# Nanobody design against a yippee-like protein

The landmark of this site is a cysteine in a loop, set between an asparagine and a glycine and close to a pair of glutamates. It belongs to Protein yippee-like from Pentapetalae, and the binder is a 118-residue nanobody. All structures and binding outcomes here are computed, not measured.

Target sequence: MASGDYPLYSCRNCRNPLAFYSDLISTSFKAKSGQAYMFSHVINVVLGKKEDRHMITGLYTIADIYCSNCGEELGWKYVMSYDIKQRYKEGNFIVEKLKILEEN

Starting nanobody: EVQLVESGGGLVQAGGSLRLSCAASGSISMIGASRWYRQAPGKQRELVASIMRDGSIKYVDSVKGRFTISRDNAENTLYLQMNSLKPEDTAVYYCWDLFASDGEYRYWGQGTQVTVSS

Computed backbone of the complex, before any changes:
């Protein structure tokens, strides 16, 4: 783990490491639980089944993501956007703020 | 195709014991996170016990010291030993597991009824 990637974000339920600050794209996303963060990369997650989901900004193919250690629902991965204006989201991960801790 | 099947439920008097089992079928491995949930009539489903990939175990406060979760990874079976049962433990109990199969999915069982009479 490189020192330049602190703070680390970990699972609130089990402290499993999930993401690095250097991969944080935006803190301005929303999930049902409230604020969510977008990351370009996450670790130690299990992807759920791909499914189409209608969201405020349009239709996407998404996969929910779970903590690989404890199974806590964390957010989702944007697999595909059907709206060309939203394609910048593809490959990126949404992690709900309530599900994570910032480690220093 | 993966299925989780709970068994071992039934009617028991207060103070009694039951052992629930959850067997996985198909080509799966119970090496990740596993959980027992329960749902009483008119209530939301609640987490009862969990065993994590790293072996850590958590219980809801109301069952600590009375219930024991365990897992036999070789047999792909999850267990819940329930001792000193109380009427408030009456619920449908559900097995849950996070599998690595065909894209790594979560799965629920169909549930087994536990009824504790006073």
């Amino acid at each position: 783990m490189a020192s330049g990637d602190y703070p680390l974000y970990s699972c609130r339920n089990c402290r499993n490491p999930l993401a690095f600050y250097s991969d944080l794209i935006s803190t301005s996303f929303k999930a049902k639980s409230g604020q969510a963060y977008m990351f370009s990369h996450v670790i130690n997650v299990v992807l759920g089944k791909k499914e189409d989901r209608h969201m405020i900004t349009g239709l996407y193919t998404i996969a929910d993501i779970y903590c690989s250690n404890c199974g806590e629902e964390l957010g989702w991965k944007y697999v595909m956007s059907y709206d060309i204006k939203q394609r910048y989201k593809e490959g990126n991960f949404i992690v709900e703020k309530l599900k994570i801790l910032e480690e220093n | 195709e993966v299925q989780l099947v709970e068994s071992g439920g039934g009617l028991v008097q207060a103070g009694g014991s039951l052992r629930l089992s959850c067997a996985a079928s198909g080509s799966i491995s119970m090496i990740g996170a596993s959980r027992w949930y329960r749902q009483a009539p008119g209530k939301q489903r609640e987490l009862v016990a969990s065993i994590m990939r790293d072996g850590s175990i958590k219980y809801v406060d109301s069952v600590k010291g009375r219930f024991t979760i365990s897992r036999d990874n070789a047999e792909n079976t999850l267990y819940l030993q329930m001792n000193s049962l109380k009427p408030e433990d009456t619920a449908v109990y559900y097995c849950w597991d996070l599998f690595a199969s065909d894209g790594e999915y979560r799965y629920w069982g169909q549930g087994t009824q536990v009824t504790v009479s006073s």

Numbering runs sequentially along each chain and follows no antibody scheme. The starting nanobody is modelled against the target's S68–E73 loop, the neighboring N13 and C14, and the stretches around V46 and Y66. Each variant is made from, and compared with, the current lead. Mutations are always in the binder.

## 1. M52→S/R106→A

In CDR2, M52 rests against the target's C14, N69 and C70. In CDR3, R106 leans on and hydrogen-bonds to target Y66 and forms a salt bridge with E73. Following these mutations, the target is predicted to be bound better, and the variant becomes the current lead.

The pose shifts. S52 keeps N69 and C70, while A106 still touches Y66 and gains a backbone-to-backbone hydrogen bond with target L47. The binder's R45 takes over the bridge to E73, and its R35 meets target E72. Smaller side chains may let the backbones approach more closely, though neither mutation can be credited alone.

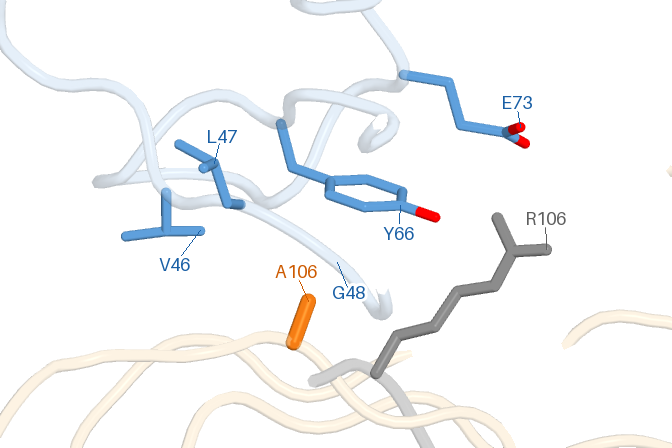
R106→A beside target V46, L47, Y66 and E73, with the old side chain gray, the new one orange and the target's residues blue. Only one of the repeated predictions is pictured each time, with dashes for its possible hydrogen bonds; the text goes by what most predictions agree on, which may be fewer bonds.

## 2. M30→R/S52→M

M30 in CDR1 has no steady target contact, and S52 sits against target N69 and C70. With these mutations, the model suggests, the binder may well bind far less avidly than the current lead.

No reliable complex emerges. Methionine was accommodated at 52 in the starting design, so either it suits the shifted pose poorly or the new charge at 30 is disruptive.

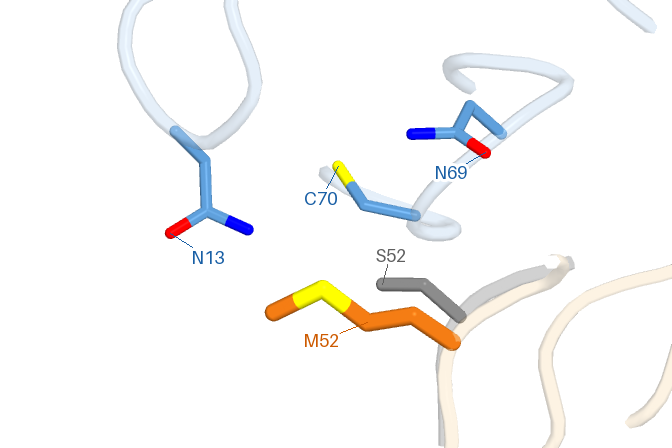
S52→M near target N13, N69 and C70.

## 3. R35→Y/A106→G

R35 in CDR1 hydrogen-bonds to the target's C70 backbone, lies along G71 and E72, and pairs with E72's charge. A106 meets target L47 and Y66. With both replaced, the binder is predicted to underperform the current lead by a wide margin.

Its placement becomes uncertain. Tyrosine cannot form the salt bridge, and glycine removes the methyl group beside Y66 while loosening the backbone. Either could be responsible.

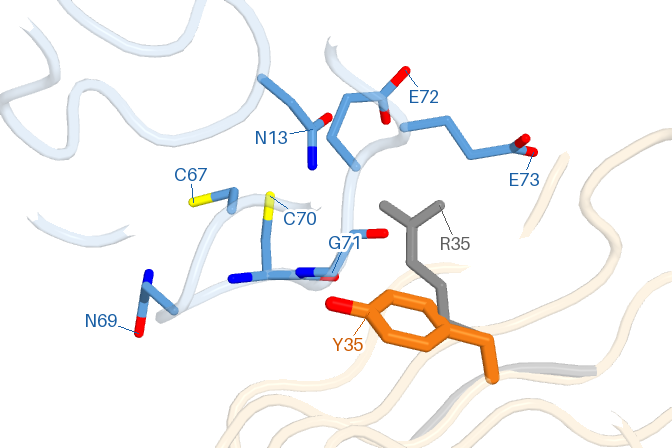
R35→Y laid onto the earlier design's pose, near target C70, G71 and E72.

## 4. R35→L/D54→E

R35 engages the target's C70–E72 stretch, while D54 in CDR2 hydrogen-bonds to target N69 through both backbone and side chain. The computed effect on binding is strongly unfavorable.

The model cannot settle on a bound arrangement. Leucine offers neither charge nor a side-chain hydrogen-bond donor, and glutamate's extra carbon may carry its carboxylate past N69.

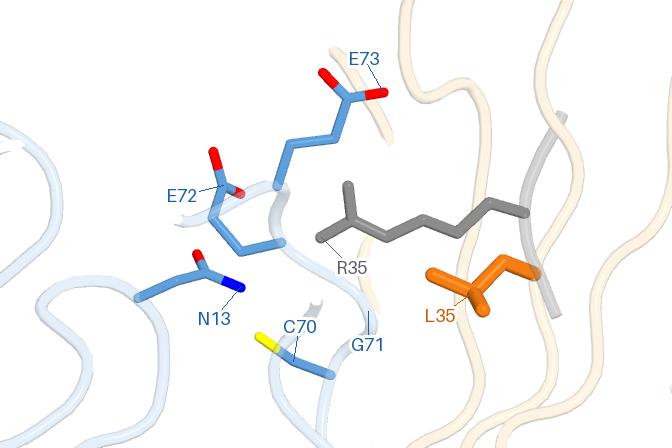
R35→L near target C70, G71 and E72.

## 5. S52→K/A106→H

S52 adjoins target N69 and C70, and A106 lies against Y66 while bonding to the L47 backbone. Probably, going by the prediction, these mutations leave the binder holding the target much less tightly.

There is no dependable pose to inspect. Both mutations add bulk where trimming accompanied the earlier gain, so crowding is a reasonable guess.

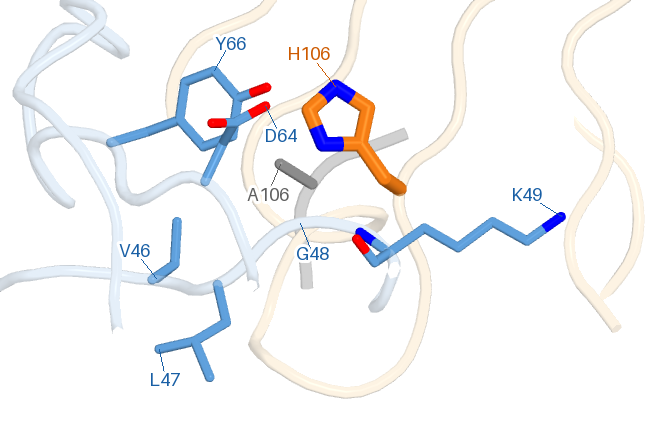
A106→H laid onto the earlier design's pose, near target V46, L47 and Y66.

## 6. F99→L/D102→P

F99 and D102 are CDR3 residues without steady target contacts. Following their replacement, the target is expected to be bound far better, and this variant becomes the current lead.

Neither new residue holds a steady contact either, but the binder's Y105 now touches target L47 and its D54 nestles against N69. These small additions hardly explain so large a gain. Proline restricts the backbone and may help shape CDR3 for binding, although its effect cannot be separated from the leucine's.

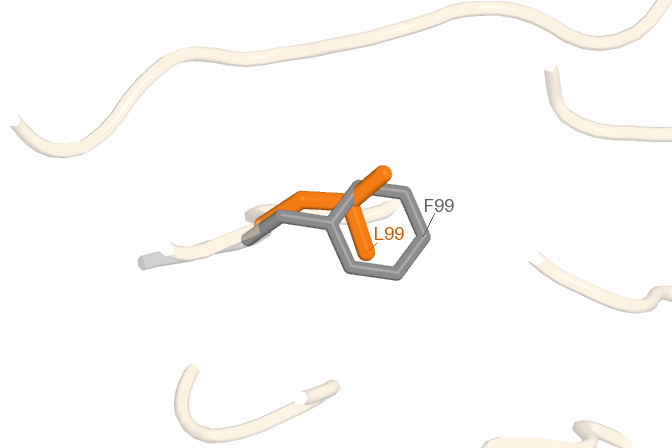
F99→L, with no target residue close enough to be drawn.

## 7. S52→L/Y105→F

S52 touches target N69 and C70, and Y105 in CDR3 rests on L47. With these mutations, the binder may well bind far less avidly, according to the model.

F105 keeps the L47 contact. L52, however, reaches only C70, and the binder's D54 loses its whole hold on N69. This suggests that leucine disturbs how CDR2 sits on the loop, though the missing tyrosine hydroxyl could also matter.

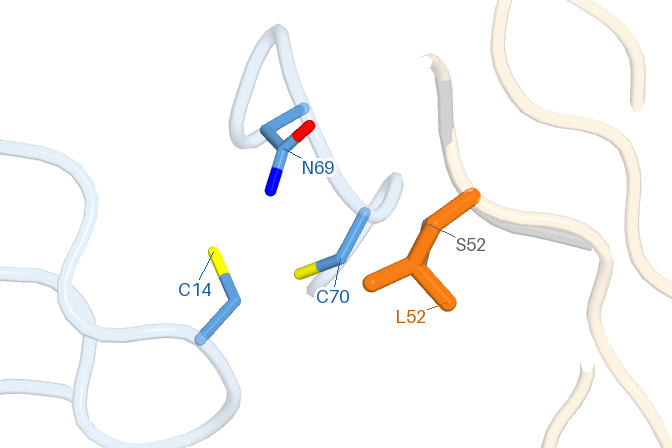
S52→L near target C14, N69 and C70.

## 8. S52→T/K58→H

S52 sits beside target N69 and C70, while K58 in CDR2 hydrogen-bonds to the backbone and side chain of target N13. With these mutations in place, the binder falls far short of the current lead in predicted binding.

T52 preserves serine's contacts, but H58 makes no steady ones, and the binder's D54 loses its side-chain bond and packing with N69. Histidine probably lacks the reach for N13, and threonine's branch may nudge CDR2.

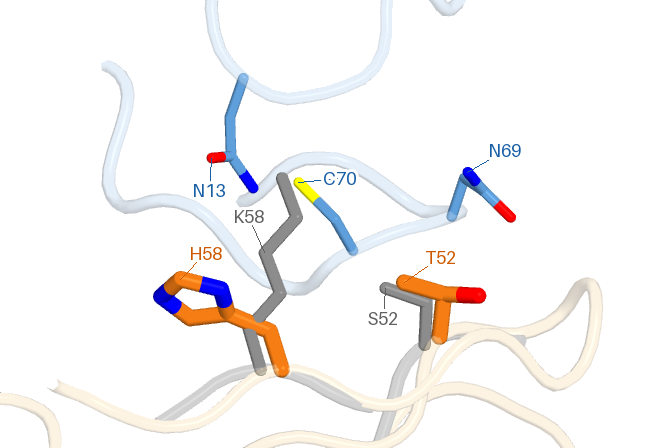
S52→T and K58→H near target N13, N69 and C70.

## 9. A33→Q/K58→Y

A33 in CDR1 lies against target C70, and K58 bonds to N13. For binding to the target, the prediction is highly unfavorable.

The variant cannot be positioned with confidence. Glutamine may be too large for the space beside C70, and a rigid tyrosine is a poor mimic of lysine's flexible, amine-tipped chain.

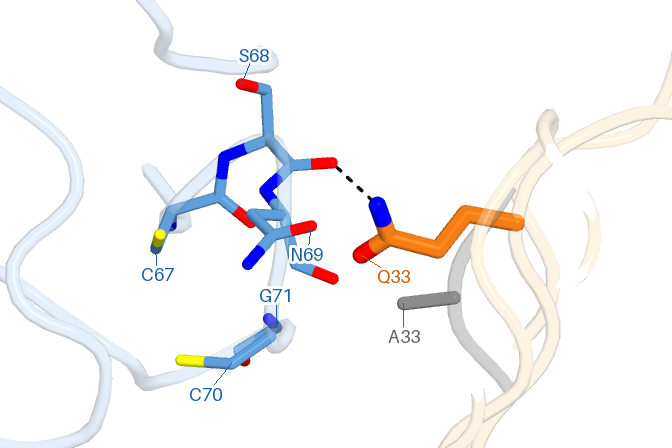
A33→Q near target S68, N69, C70 and G71.

## 10. R35→S/D54→I

R35 holds the target's C70 backbone and E72, and D54 holds N69. These mutations probably leave the modelled binder attached much less tightly.

No trustworthy pose results. Serine is short and uncharged, and isoleucine's side chain cannot hydrogen-bond, so the binder likely loses polar anchors on both sides of C70.

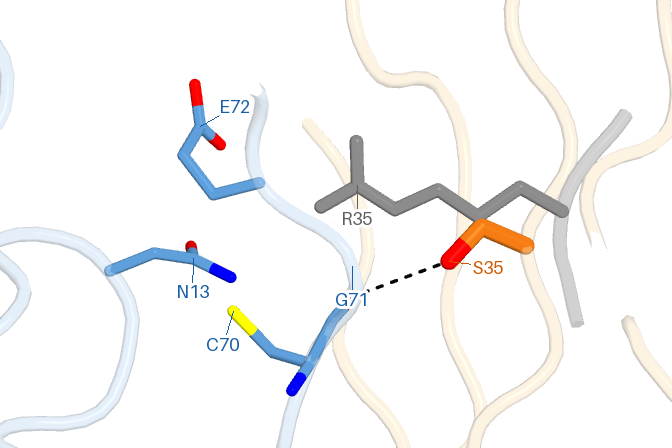
R35→S near target C70, G71 and E72.

## 11. I28→V/L98→I

I28 in CDR1 makes no steady contact, while L98 in CDR3 touches target V46 and S68. Following these mutations, the target is predicted to be bound better, and the variant takes over as the current lead.

I98 meets the same residues, V28 stays out of steady contact, and the binder's E104 leaves V46. The contacts do not explain the gain. Isoleucine's branching near the backbone may fit V46 better or steady CDR3, but V28 could contribute too.

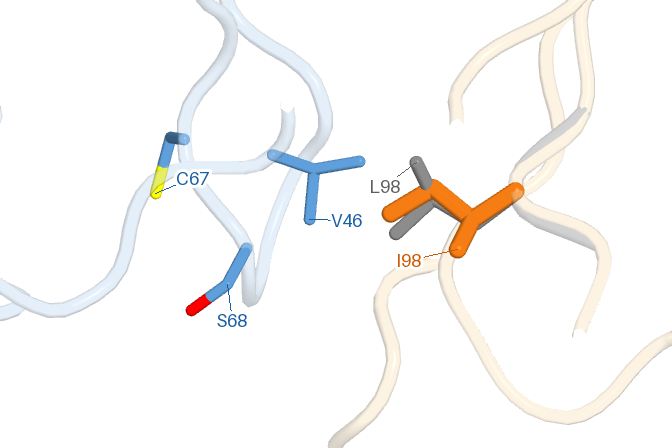
L98→I near target V46, C67 and S68.

## 12. Y105→V/A106→Y

Y105 rests on target L47, and A106 bonds to that residue's backbone and touches Y66. With these mutations, the binder may well bind much less avidly in the computed complex.

V105 has no steady contact. Y106 spreads over L47, G48 and Y66 but loses the backbone hydrogen bond, and the binder's framework W108 loses its bond to Y66. The large ring seems to prop the backbones apart, while valine may be too short to reach L47.

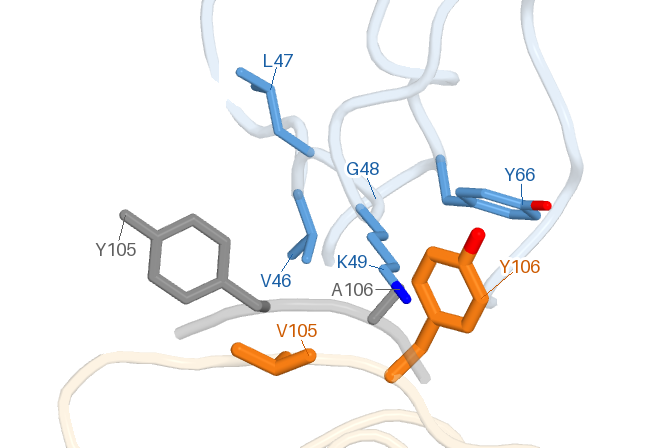
Y105→V and A106→Y near target V46, L47, G48 and Y66.

## 13. K58→E/I98→Y

K58 bonds to target N13, and I98 touches V46 and S68. With these mutations in place, the binder is expected to underperform the current lead.

E58 only grazes N13, plausibly because a carboxylate cannot donate hydrogen bonds as lysine does. Y98 keeps isoleucine's contacts and adds a bond to the S68 backbone. Meanwhile the binder's R53 loses its own bond there and Y105 leaves L47, so the new bond looks like an exchange with no net benefit.

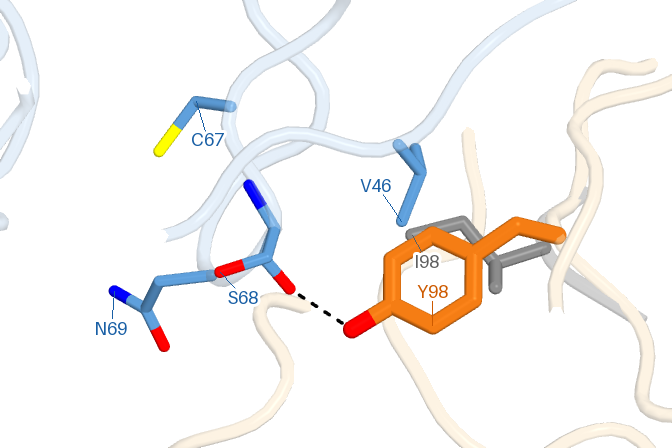
I98→Y near target V46, S68 and N69.

## 14. S52→Q/D54→E

S52 touches target N69 and C70, and D54 hydrogen-bonds to N69. The modelled effect on binding is unfavorable.

Q52 forms its own bond to N69 and keeps C70, but E54 scarcely meets N69, and the binder's K58 loses its bonds to N13. The longer side chains appear to displace CDR2, with glutamine's bond perhaps offsetting part of the cost.

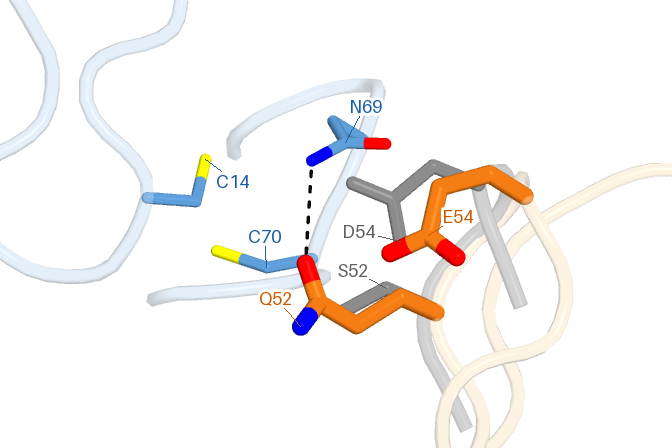
S52→Q and D54→E near target C14, N69 and C70.

## 15. R53→Y/D54→N

R53 in CDR2 bonds to the backbones of target S68 and N69 and lies against N69, which D54 also grips. In all likelihood, by the model's estimate, these mutations leave binding much weaker.

Y53 retains the N69 contacts but loses the bond to S68, and N54 keeps only its backbone bond. Main-chain interactions thus survive while side-chain hydrogen bonds disappear, which suggests that the latter matter. Even asparagine, nearly aspartate's shape, does not reproduce its contacts in this pairing.

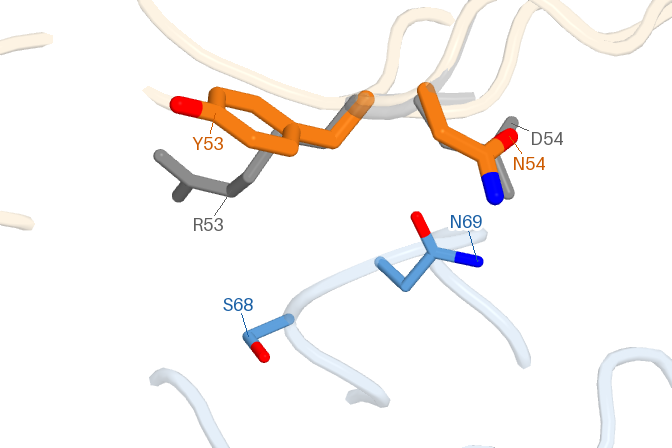
R53→Y and D54→N near target S68 and N69.

## 16. K58→L/W96→V

K58 bonds to target N13, and W96 in CDR3 lies against Y66 and G71. Following these mutations, the target is predicted to be bound far worse than by the current lead.

The model finds no convincing complex. Leucine's side chain cannot bond to N13, and valine probably leaves a gap where tryptophan's broad ring lay.

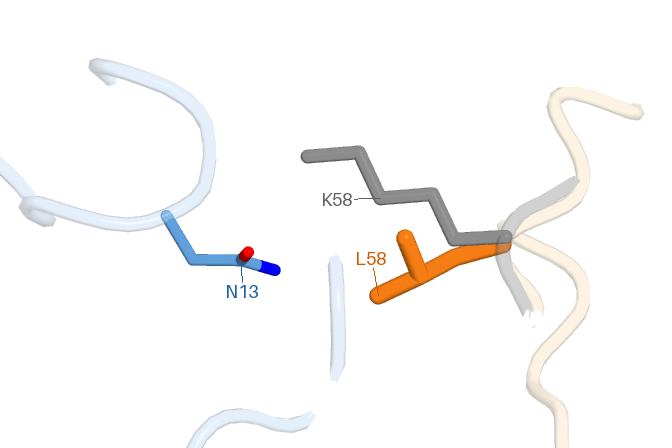
K58→L laid onto the earlier design's pose, near target N13.

## 17. R35→H/I98→L

R35 bonds to the target's C70 backbone, touches G71 and pairs with E72, while I98 meets V46 and S68. With these mutations, the prediction is that the binder may well bind far less avidly.

H35 keeps the C70 and G71 contacts but loses the salt bridge. L98 touches the same residues as isoleucine, and the binder's E104 returns to V46. Since leucine served at 98 in earlier leads, the lost charge pair is the likelier main cause, though the reversion may add to it.

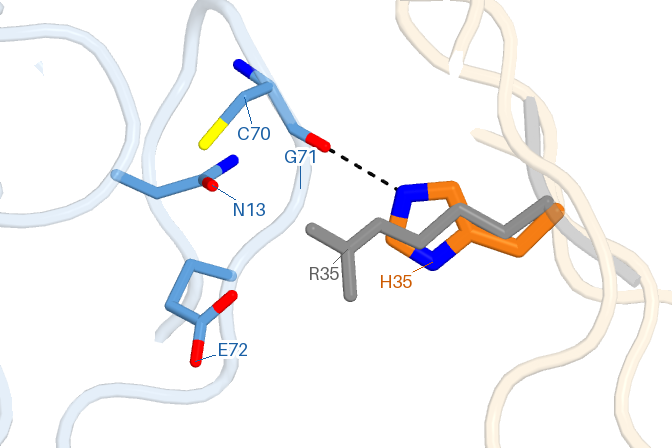
R35→H near target C70, G71 and E72.

## What this target asks of a binder

The best design is variant 11, which carries I28→V/M52→S/L98→I/F99→L/D102→P/R106→A. Its modelled interface is confident, and its predicted binding is far better than the starting nanobody's.

Final nanobody: EVQLVESGGGLVQAGGSLRLSCAASGSVSMIGASRWYRQAPGKQRELVASISRDGSIKYVDSVKGRFTISRDNAENTLYLQMNSLKPEDTAVYYCWDILASPGEYAYWGQGTQVTVSS

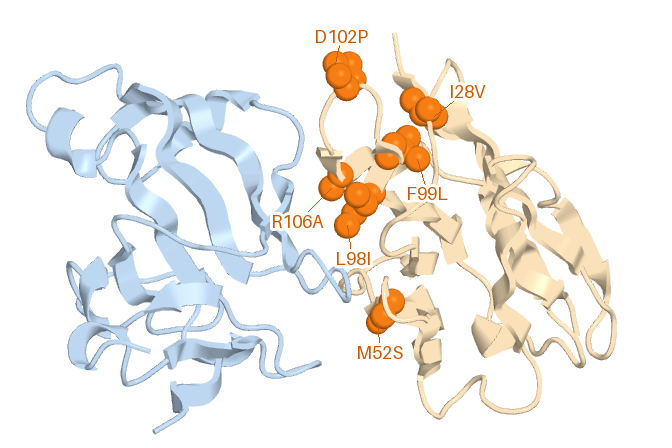
The final complex, with the target pale blue, the binder pale orange and the side chains that differ from the start as orange spheres.

Because mutations came in pairs, each preference at a single position is an inference. Around the target's cysteine loop, the predictions favor precise polar contacts from the binder: R35 for the C70 backbone and E72, R53 for the S68 backbone, D54 for N69, and K58 for nearby N13. Every variant that replaces one of these fares worse, even with a close substitute.

The predictions also favor small binder residues where the chains come close: A33 and S52 beside target C70, and A106 where the backbone pairs with L47. Larger nonpolar and aromatic groups suit the neighboring surface, with W96 against target Y66 and G71, I98 against V46, and Y105 against L47. Framework W108 adds a hydrogen bond to Y66. Positions outside the contact surface deserve attention too, since L99 and P102 together bring the largest predicted gain.

On this evidence, avoid adding bulk at binder positions 33, 52 and 106, removing the positive charge at 35, or trading an established hydrogen bond for extra surface contact.